Biochemist: How does a binder grip a site where acidic side chains lie among exposed hydrophobic ones? Covering the greasy surface is favorable, but stripping water from the neighboring carboxylates is costly. Our target is a DUF3906 domain-containing protein from Tumebacillus, and our binder is a nanobody.

The target sequence is: MYLYKLEAKGKGFPDAFVIVLAEDEEGAFQAADQLLQRNALGLIEVSEIAIVEKKRAEKANGYVLER

The starting nanobody is: EVQLVESGGGLVQAGGSLRLFCAASGFTPNNGNMAWLRQAPGKRREWVADINSGGNPRYADSVKDRFTISRDNAKNTVSLQMNSLKPEDTAIYFCARTKYKYRSEHPLSEHMYPYWGQGTQVTVSS

Co-folded model of the target and the binder:
């Protein structure tokens, strides 16, 4: 089980980081796509999803996202 | 409607070469990853090669140094140059395309490819 950080780009939403728990890269991509669709307030068009980082899902692991 | 059509398959003697083509229609050019997979008689479908939207290829160990995948975004086509063919390369070869551009460390499994061509038969005789 890994904590994945993904970056998504497209139309109808700003560039986004998506953080998911998944067993592998395929699971991470699927979870990120689902979260983007569920989070959307309207119609979006995803064009790219990239895995940026992964960490083992262990105590105290996480990501700092700076603005 | 999106569509993928393979061509270039056929019968060839061991040691020979073939070039497969995959023509895509209905897709925005340069908007997904493309792959070749193959299925030999009585075997599971296996990944052969893929190429991302930026033209960076990856290959299965069994075909490395013999096969070359390339992409022509202007013509919306992908090709697979197959050299030094062996009888074990005999299979139906499928072209496949992802929904989005993906960047991953490992080859994507076939479940990540919602779009498939009908396949083209490659037969390598000894």
């Amino acid at each position: 089980m890994y904590l994945y950080k993904l970056e998504a780009k497209g139309k109808g939403f700003p560039d986004a980081f998506v953080i998911v728990l998944a067993e592998d890269e395929e699971g991470a991509f699927q979870a990120a796509d689902q979260l983007l669709q569920r989070n959307a307030l309207g119609l979006i068009e995803v064009s790219e999803i990239a895995i940026v980082e992964k960490k083992r899902a262990e105590k105290a692991n996480g990501y700092v996202l700076e603005r | 409607e999106v569509q993928l059509v393979e061509s270039g398959g056929g019968l060839v003697q061991a040691g020979g070469s073939l070039r497969l083509f995959c023509a895509a229609s209905g897709f925005t050019p340069n908007n997904g990853n493309m792959a070749w997979l193959r299925q030999a008689p009585g075997k599971r479908r296996e990944w052969v090669a893929d190429i991302n939207s930026g033209g960076n290829p990856r290959y299965a160990d069994s075909v490395k140094d013999r096969f070359t995948i390339s992409r022509d975004n202007a013509k919306n086509t992908v090709s697979l140059q197959m050299n030094s063919l062996k009888p074990e390369d005999t299979a139906i070869y499928f072209c496949a395309r992802t929904k989005y551009k993906y960047r991953s460390e490992h080859p994507l499994s076939e479940h990540m490819y919602p779009y498939w061509g009908q396949g083209t038969q490659v037969t390598v005789s000894s």

Structural biologist: Every structure and outcome here is a computational prediction, and none comes from an assay. Numbering runs sequentially along each chain, without an antibody scheme. In the starting model, the binder's CDR3 loop lies against a target helix bearing Glu25, Glu26, Phe29 and Asp33, and pairs with a target strand through the backbone of Ser47, Ile49 and Ile51.

Biochemist: The first round is p.Met112Leu, in CDR3. What happens?

Structural biologist: Predicted binding is stronger, so this variant becomes the incumbent, the design on which further changes are made. Like methionine, leucine rests against target Glu26 and Phe29, and its less flexible side chain may fit there at lower cost. The neighbors also adjust: binder Ser104 gains a hydrogen bond to target Glu25, while binder Ser109 and His111 settle against target Glu26. Binder Glu105 and His106 lose their backbone hydrogen bonds to Glu25, but Glu105 also stops crowding that like charge.

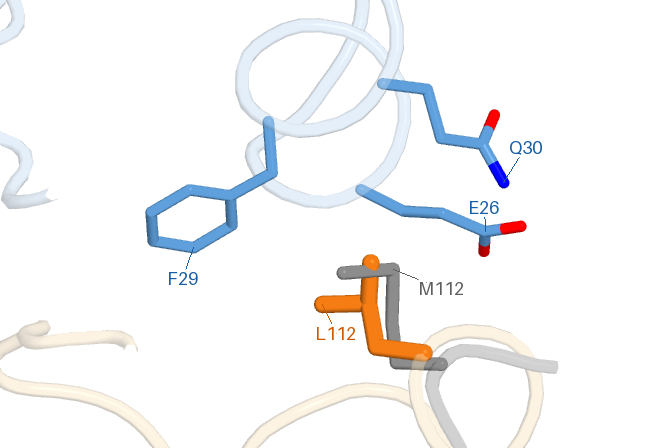
The p.Met112Leu change, with the old side chain gray, the new one orange, and target Glu26, Phe29 and Gln30 blue. Throughout, dashed lines are the polar contacts of just the one model drawn; the discussion ignores those that don't recur across predictions.

Biochemist: What about p.Leu112Val at the same position?

Structural biologist: Predicted binding is far weaker, and leucine stays. The variant has no reliable placement on the target, so its contacts cannot be read. Valine is shorter than leucine or methionine and branches next to the backbone, so it plausibly fails to reach target Glu26 and Phe29.

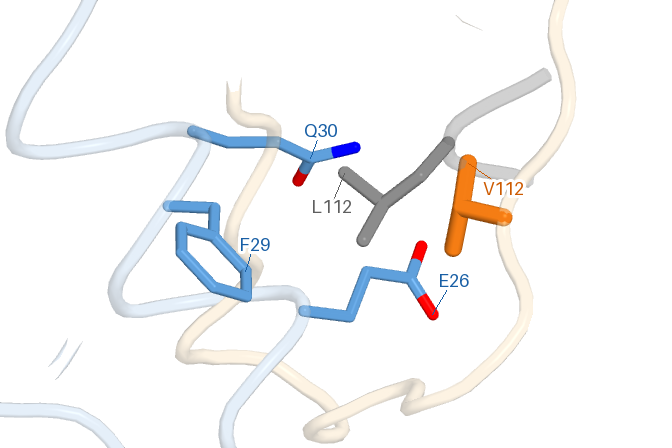
The p.Leu112Val variant laid onto the earlier pose, beside target Glu26, Phe29 and Gln30.

Biochemist: How does p.Tyr102Asn/p.Ser104Tyr fare in CDR3?

Structural biologist: The modelled interface deteriorates sharply, and the pair is dropped. In the incumbent, binder Tyr102 lies against target Phe29 and Ile49, while binder Ser104 touches Phe29 and bonds to target Glu25. No trustworthy arrangement emerges for the variant. Removing one ring could leave a gap and adding another could cause crowding, but this round cannot separate the effects.

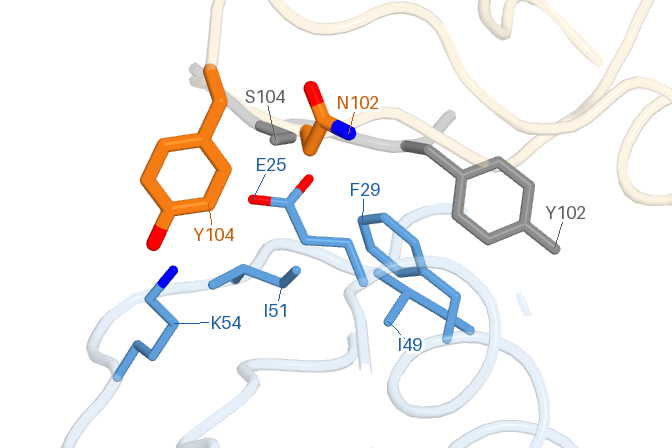
The p.Tyr102Asn/p.Ser104Tyr variant superposed on the earlier pose, with target Glu25, Phe29 and Ile49.

Biochemist: And p.Pro29Asp, over in the binder's CDR1?

Structural biologist: The modelled interface improves, giving a new incumbent. The proline has no lasting contact, and the aspartate sits near target Glu45, a like charge that cannot explain a gain. Elsewhere, though, binder Asn31 now meets target Ser47, and binder Lys99 forms a salt bridge with target Asp33. The benefit may be indirect, with the loops settling differently once proline's backbone constraint is gone.

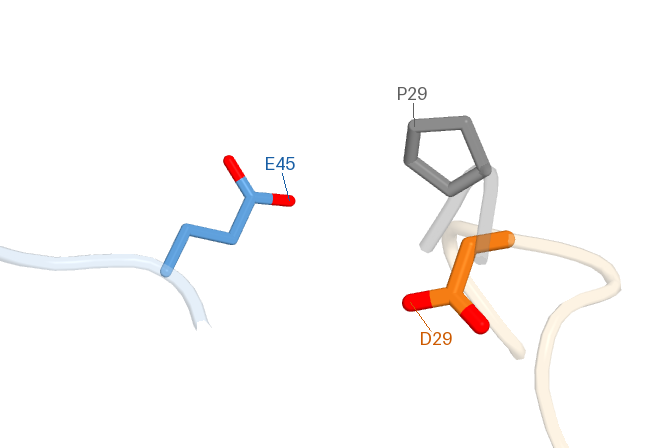
The p.Pro29Asp change, shown with target Glu45.

Biochemist: Back in CDR3, what does p.Leu108Tyr do?

Structural biologist: It makes predicted binding much weaker, so Leu108 remains. Either side chain touches target Phe29, and the contacts leave the loss unexplained. Perhaps the larger, rigid ring fits this space poorly.

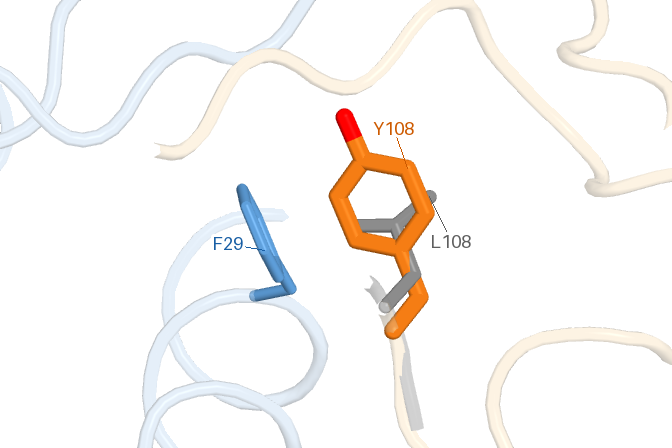
The p.Leu108Tyr change beside target Phe29.

Biochemist: What happens with p.Tyr102Asn alone?

Structural biologist: Predicted binding is far weaker than the incumbent's, and tyrosine is kept. The variant finds no dependable binding position, probably because a small polar amide cannot replace a ring covering target Phe29 and Ile49. This change suffices for a large loss, which leaves the separate effect of p.Ser104Tyr unknown.

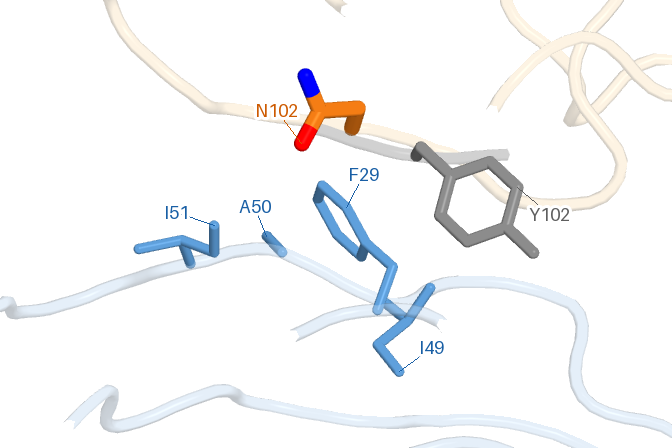
The p.Tyr102Asn change with target Phe29, Ile49, Ala50 and Ile51.

Biochemist: The change p.Tyr100Phe removes a hydroxyl from CDR3. What follows?

Structural biologist: Predicted binding is about the same, and the incumbent stands. Phenylalanine loses the hydrogen bond to target Asp33 but still lies against Asp33, Val46 and Ile49, and adds Ser47. Binder Lys99 loses its salt bridge, and binder Tyr102 its contact with Ile49. Apparently these interactions are dispensable here, or the new packing offsets them.

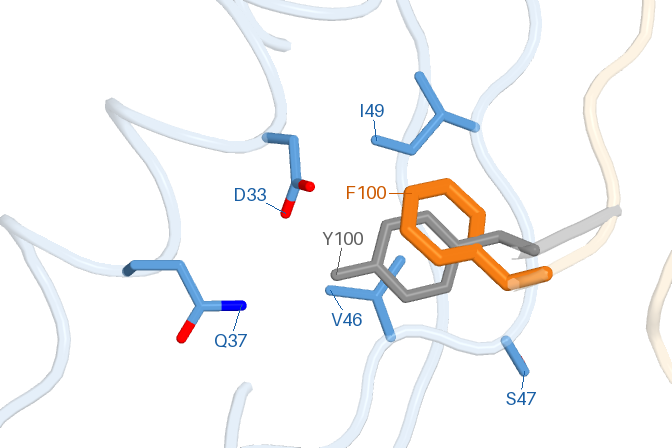
The p.Tyr100Phe change among target Asp33, Gln37, Val46, Ser47 and Ile49.

Biochemist: How about p.Pro107Arg, which adds a positive charge to that loop?

Structural biologist: The modelled interface is neither better nor worse overall, so proline stays. Neither residue holds a steady contact with the target, although binder Tyr100 gains a hydrogen bond to target Gln37. A charge without a partner seems to offer little, even against an acidic protein.

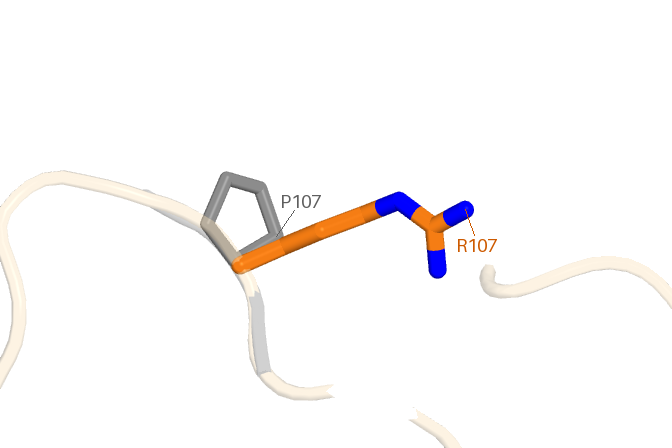
The p.Pro107Arg change, with no target residue near enough to draw.

Biochemist: And its neighbor, p.His106Gly?

Structural biologist: Here the modelled interface deteriorates badly, and the change is discarded. In the incumbent, histidine both hydrogen-bonds to target Glu25 and rests against it. Glycine does neither, and binder Leu108 also loses hold of target Phe29. Glycine's flexibility may loosen this whole stretch of loop.

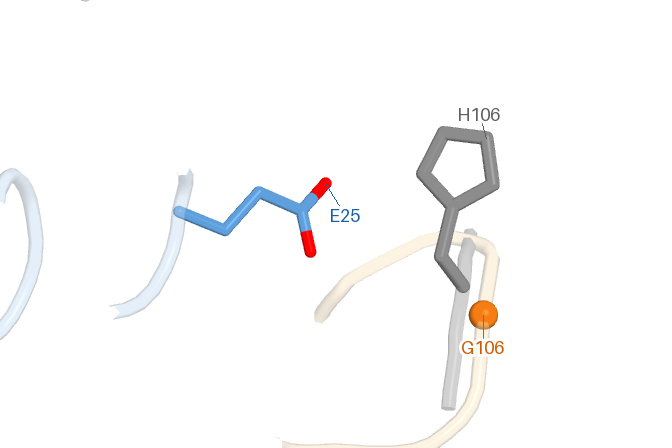
The p.His106Gly change next to target Glu25.

Biochemist: What comes of p.Lys101Arg/p.Arg103Ile, also in CDR3?

Structural biologist: Predicted binding is stronger, and both changes enter the incumbent. Backbone pairing with the target strand persists, from binder position 101 to Ser47 and Ile49, and from 103 to Ile49 and Ile51. Arg101 lies along target Glu48 as lysine does. Ile103 trades arginine's salt bridge with Glu48 for packing against it, and still touches target Ala50. Binder Tyr100 also bonds to target Gln37. Isoleucine favors extended backbones and may steady the pairing, but neither change can be credited alone.

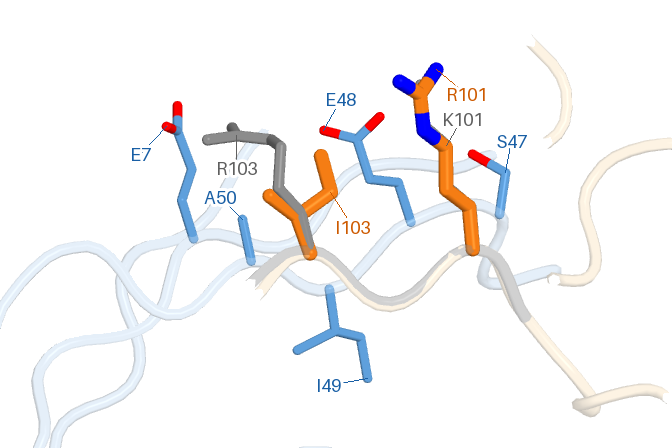
The p.Lys101Arg/p.Arg103Ile changes with target Ser47, Glu48, Ile49 and Ala50.

Biochemist: Between those positions, how does p.Tyr102Arg compare?

Structural biologist: Much weaker binding is predicted, so Tyr102 stays. Arginine keeps contact with target Phe29 and forms a salt bridge with Asp33, but leaves Ile49. Meanwhile binder Lys99 loses its own bridge to Asp33, and binder Tyr100 gives up its Asp33 packing and Gln37 bond while picking up Ser47. The new charge pair seems a poor exchange for an aromatic ring over the hydrophobic patch.

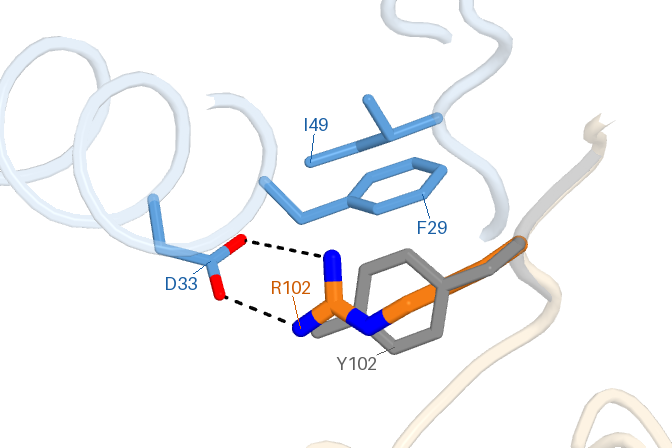
The p.Tyr102Arg change amid target Phe29, Asp33 and Ile49.

Biochemist: What is the result of p.Tyr100Ile?

Structural biologist: Predicted binding is essentially unchanged, and the incumbent keeps its place. Isoleucine nestles against target Val46, Ser47 and Ile49, without tyrosine's hydrogen bonds to Asp33 and Gln37. The binder's Asn31 contact and Lys99 salt bridge also disappear. Together with phenylalanine, this suggests that hydrophobic contact with the strand matters more at position 100 than a ring or hydroxyl.

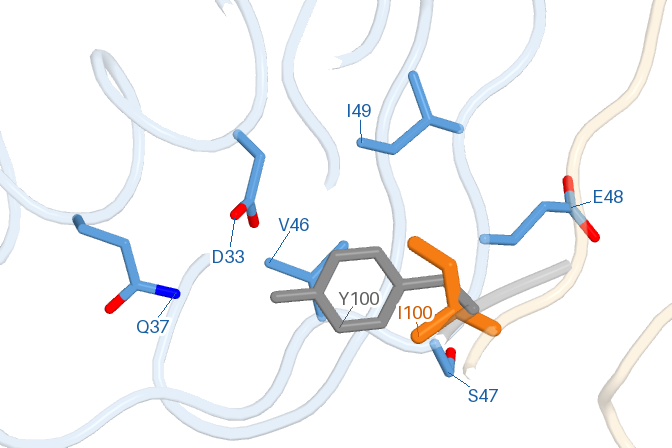
The p.Tyr100Ile change with target Asp33, Gln37, Val46, Ser47 and Ile49.

Biochemist: Where does p.Tyr102Val/p.Ile103Arg lead?

Structural biologist: The modelled interface deteriorates greatly, and neither change is retained. The nanobody sits differently: Val102 touches target Ala50 instead of Phe29 and Ile49, while Arg103 moves onto Phe29, keeping its backbone bond to Ile49 but losing that to Ile51. Earlier incumbents accommodate Arg103, so losing Tyr102 is the likelier cause, though valine is not tested alone.

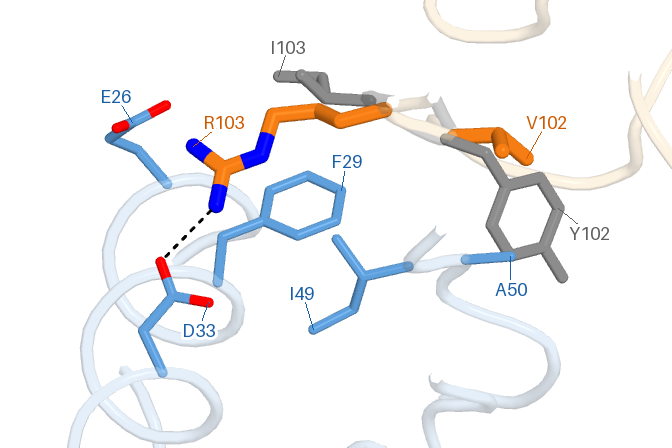
The p.Tyr102Val/p.Ile103Arg changes, with the old binder laid onto the new pose near target Phe29, Ile49 and Ala50.

Biochemist: What about p.Lys99Phe/p.Tyr100Phe, near the start of CDR3?

Structural biologist: Predicted binding becomes far weaker, and the incumbent holds. The variant cannot be placed with confidence. It lacks both the amine that pairs with target Asp33 and the hydroxyl that bonds to Asp33 and Gln37. Since p.Tyr100Phe is tolerated in an earlier design, suspicion falls on Phe99 or the combination. Other variants lose the salt bridge without evident cost, so the ring's bulk may be the trouble.

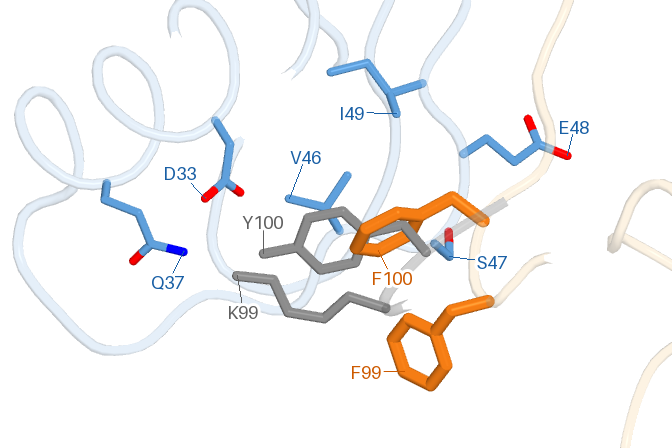
The p.Lys99Phe/p.Tyr100Phe changes with target Asp33, Gln37, Val46 and Ile49.

Biochemist: How does p.Asn31Gly/p.Arg101Lys, spanning CDR1 and CDR3, turn out?

Structural biologist: There is a large deterioration in the modelled interface, so both are set aside. Lys101 preserves arginine's backbone bonds and its contact with target Glu48. Gly31 loses asparagine's contact with target Ser47, and binder Lys99 parts from target Asp33. A looser CDR1 or the loss of arginine could contribute, but these modest contact differences do not settle why the drop is so large.

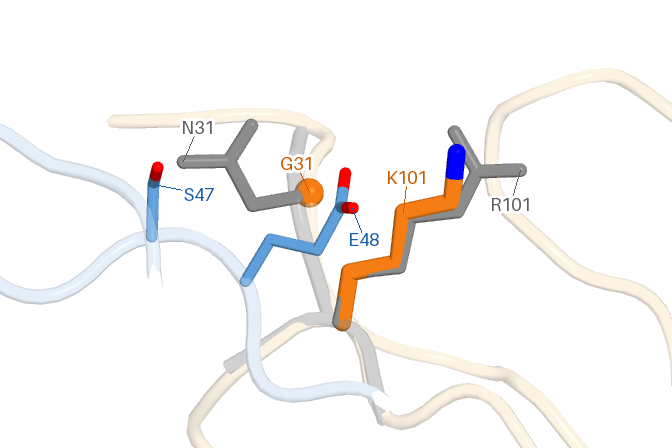
The p.Asn31Gly/p.Arg101Lys changes beside target Ser47 and Glu48.

Biochemist: And what does p.Tyr100Trp give?

Structural biologist: Far weaker predicted binding, so tyrosine remains. Tryptophan lies against target Glu45 and Val46, abandoning Ile49, Asp33 and Gln37. Binder Tyr102 now touches and hydrogen-bonds to Asp33, but Lys99 loses its salt bridge and Arg101 its backbone bond to target Ser47. Unlike phenylalanine or isoleucine, the indole appears too large to fit without disturbing the strand pairing.

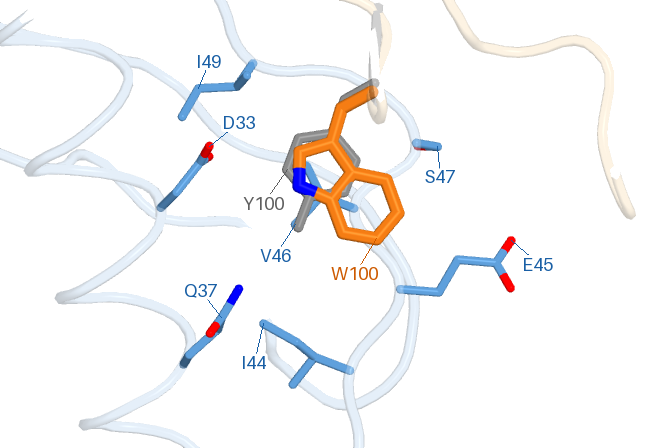
The p.Tyr100Trp change among target Asp33, Glu45, Val46, Ser47 and Ile49.

Biochemist: Which design ranks highest overall?

Structural biologist: The one carrying p.Pro29Asp/p.Lys101Arg/p.Arg103Ile/p.Met112Leu. Its predicted binding is far stronger than the starting nanobody's, and its interface is modelled with confidence.

Its sequence is: EVQLVESGGGLVQAGGSLRLFCAASGFTDNNGNMAWLRQAPGKRREWVADINSGGNPRYADSVKDRFTISRDNAKNTVSLQMNSLKPEDTAIYFCARTKYRYISEHPLSEHLYPYWGQGTQVTVSS

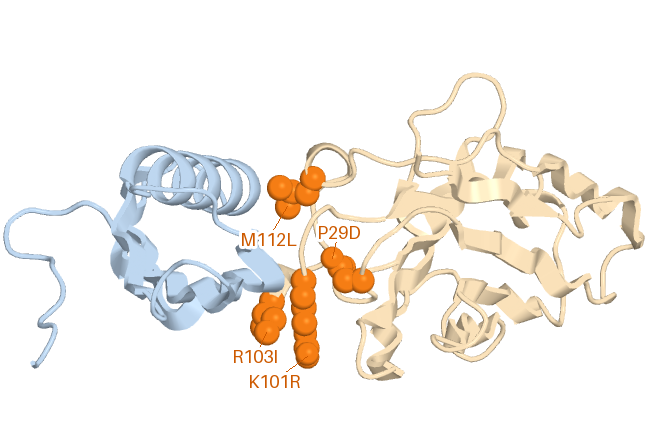
The whole final complex, with the target pale blue, the binder pale orange, and side chains that differ from the start as orange spheres.

Biochemist: So what does this target want from a binder?

Structural biologist: The predictions favor a CDR3 that pairs its backbone with the target strand at Ser47, Ile49 and Ile51, with binder Arg101 and Ile103 as the preferred combination. They favor covering target Phe29 with tyrosine at binder position 102 and leucines at 108 and 112. Position 100 suits a hydrophobic side chain that reaches target Val46 and Ile49, whether tyrosine, phenylalanine or isoleucine.

Around that core, binder Ser104, His106 and Ser109 offer hydrogen bonds to target Glu25 or Glu26, and Lys99 pairs with target Asp33, though that bridge appears optional. In CDR1, the favored design has Asp29 and retains Asn31. The models argue against asparagine or arginine at 102, valine at 112, glycine at 106, and extra bulk at 100 or 108. Despite the target's acidity, they favor well-fitted hydrophobic packing and intact backbone pairing over simply adding positive charge.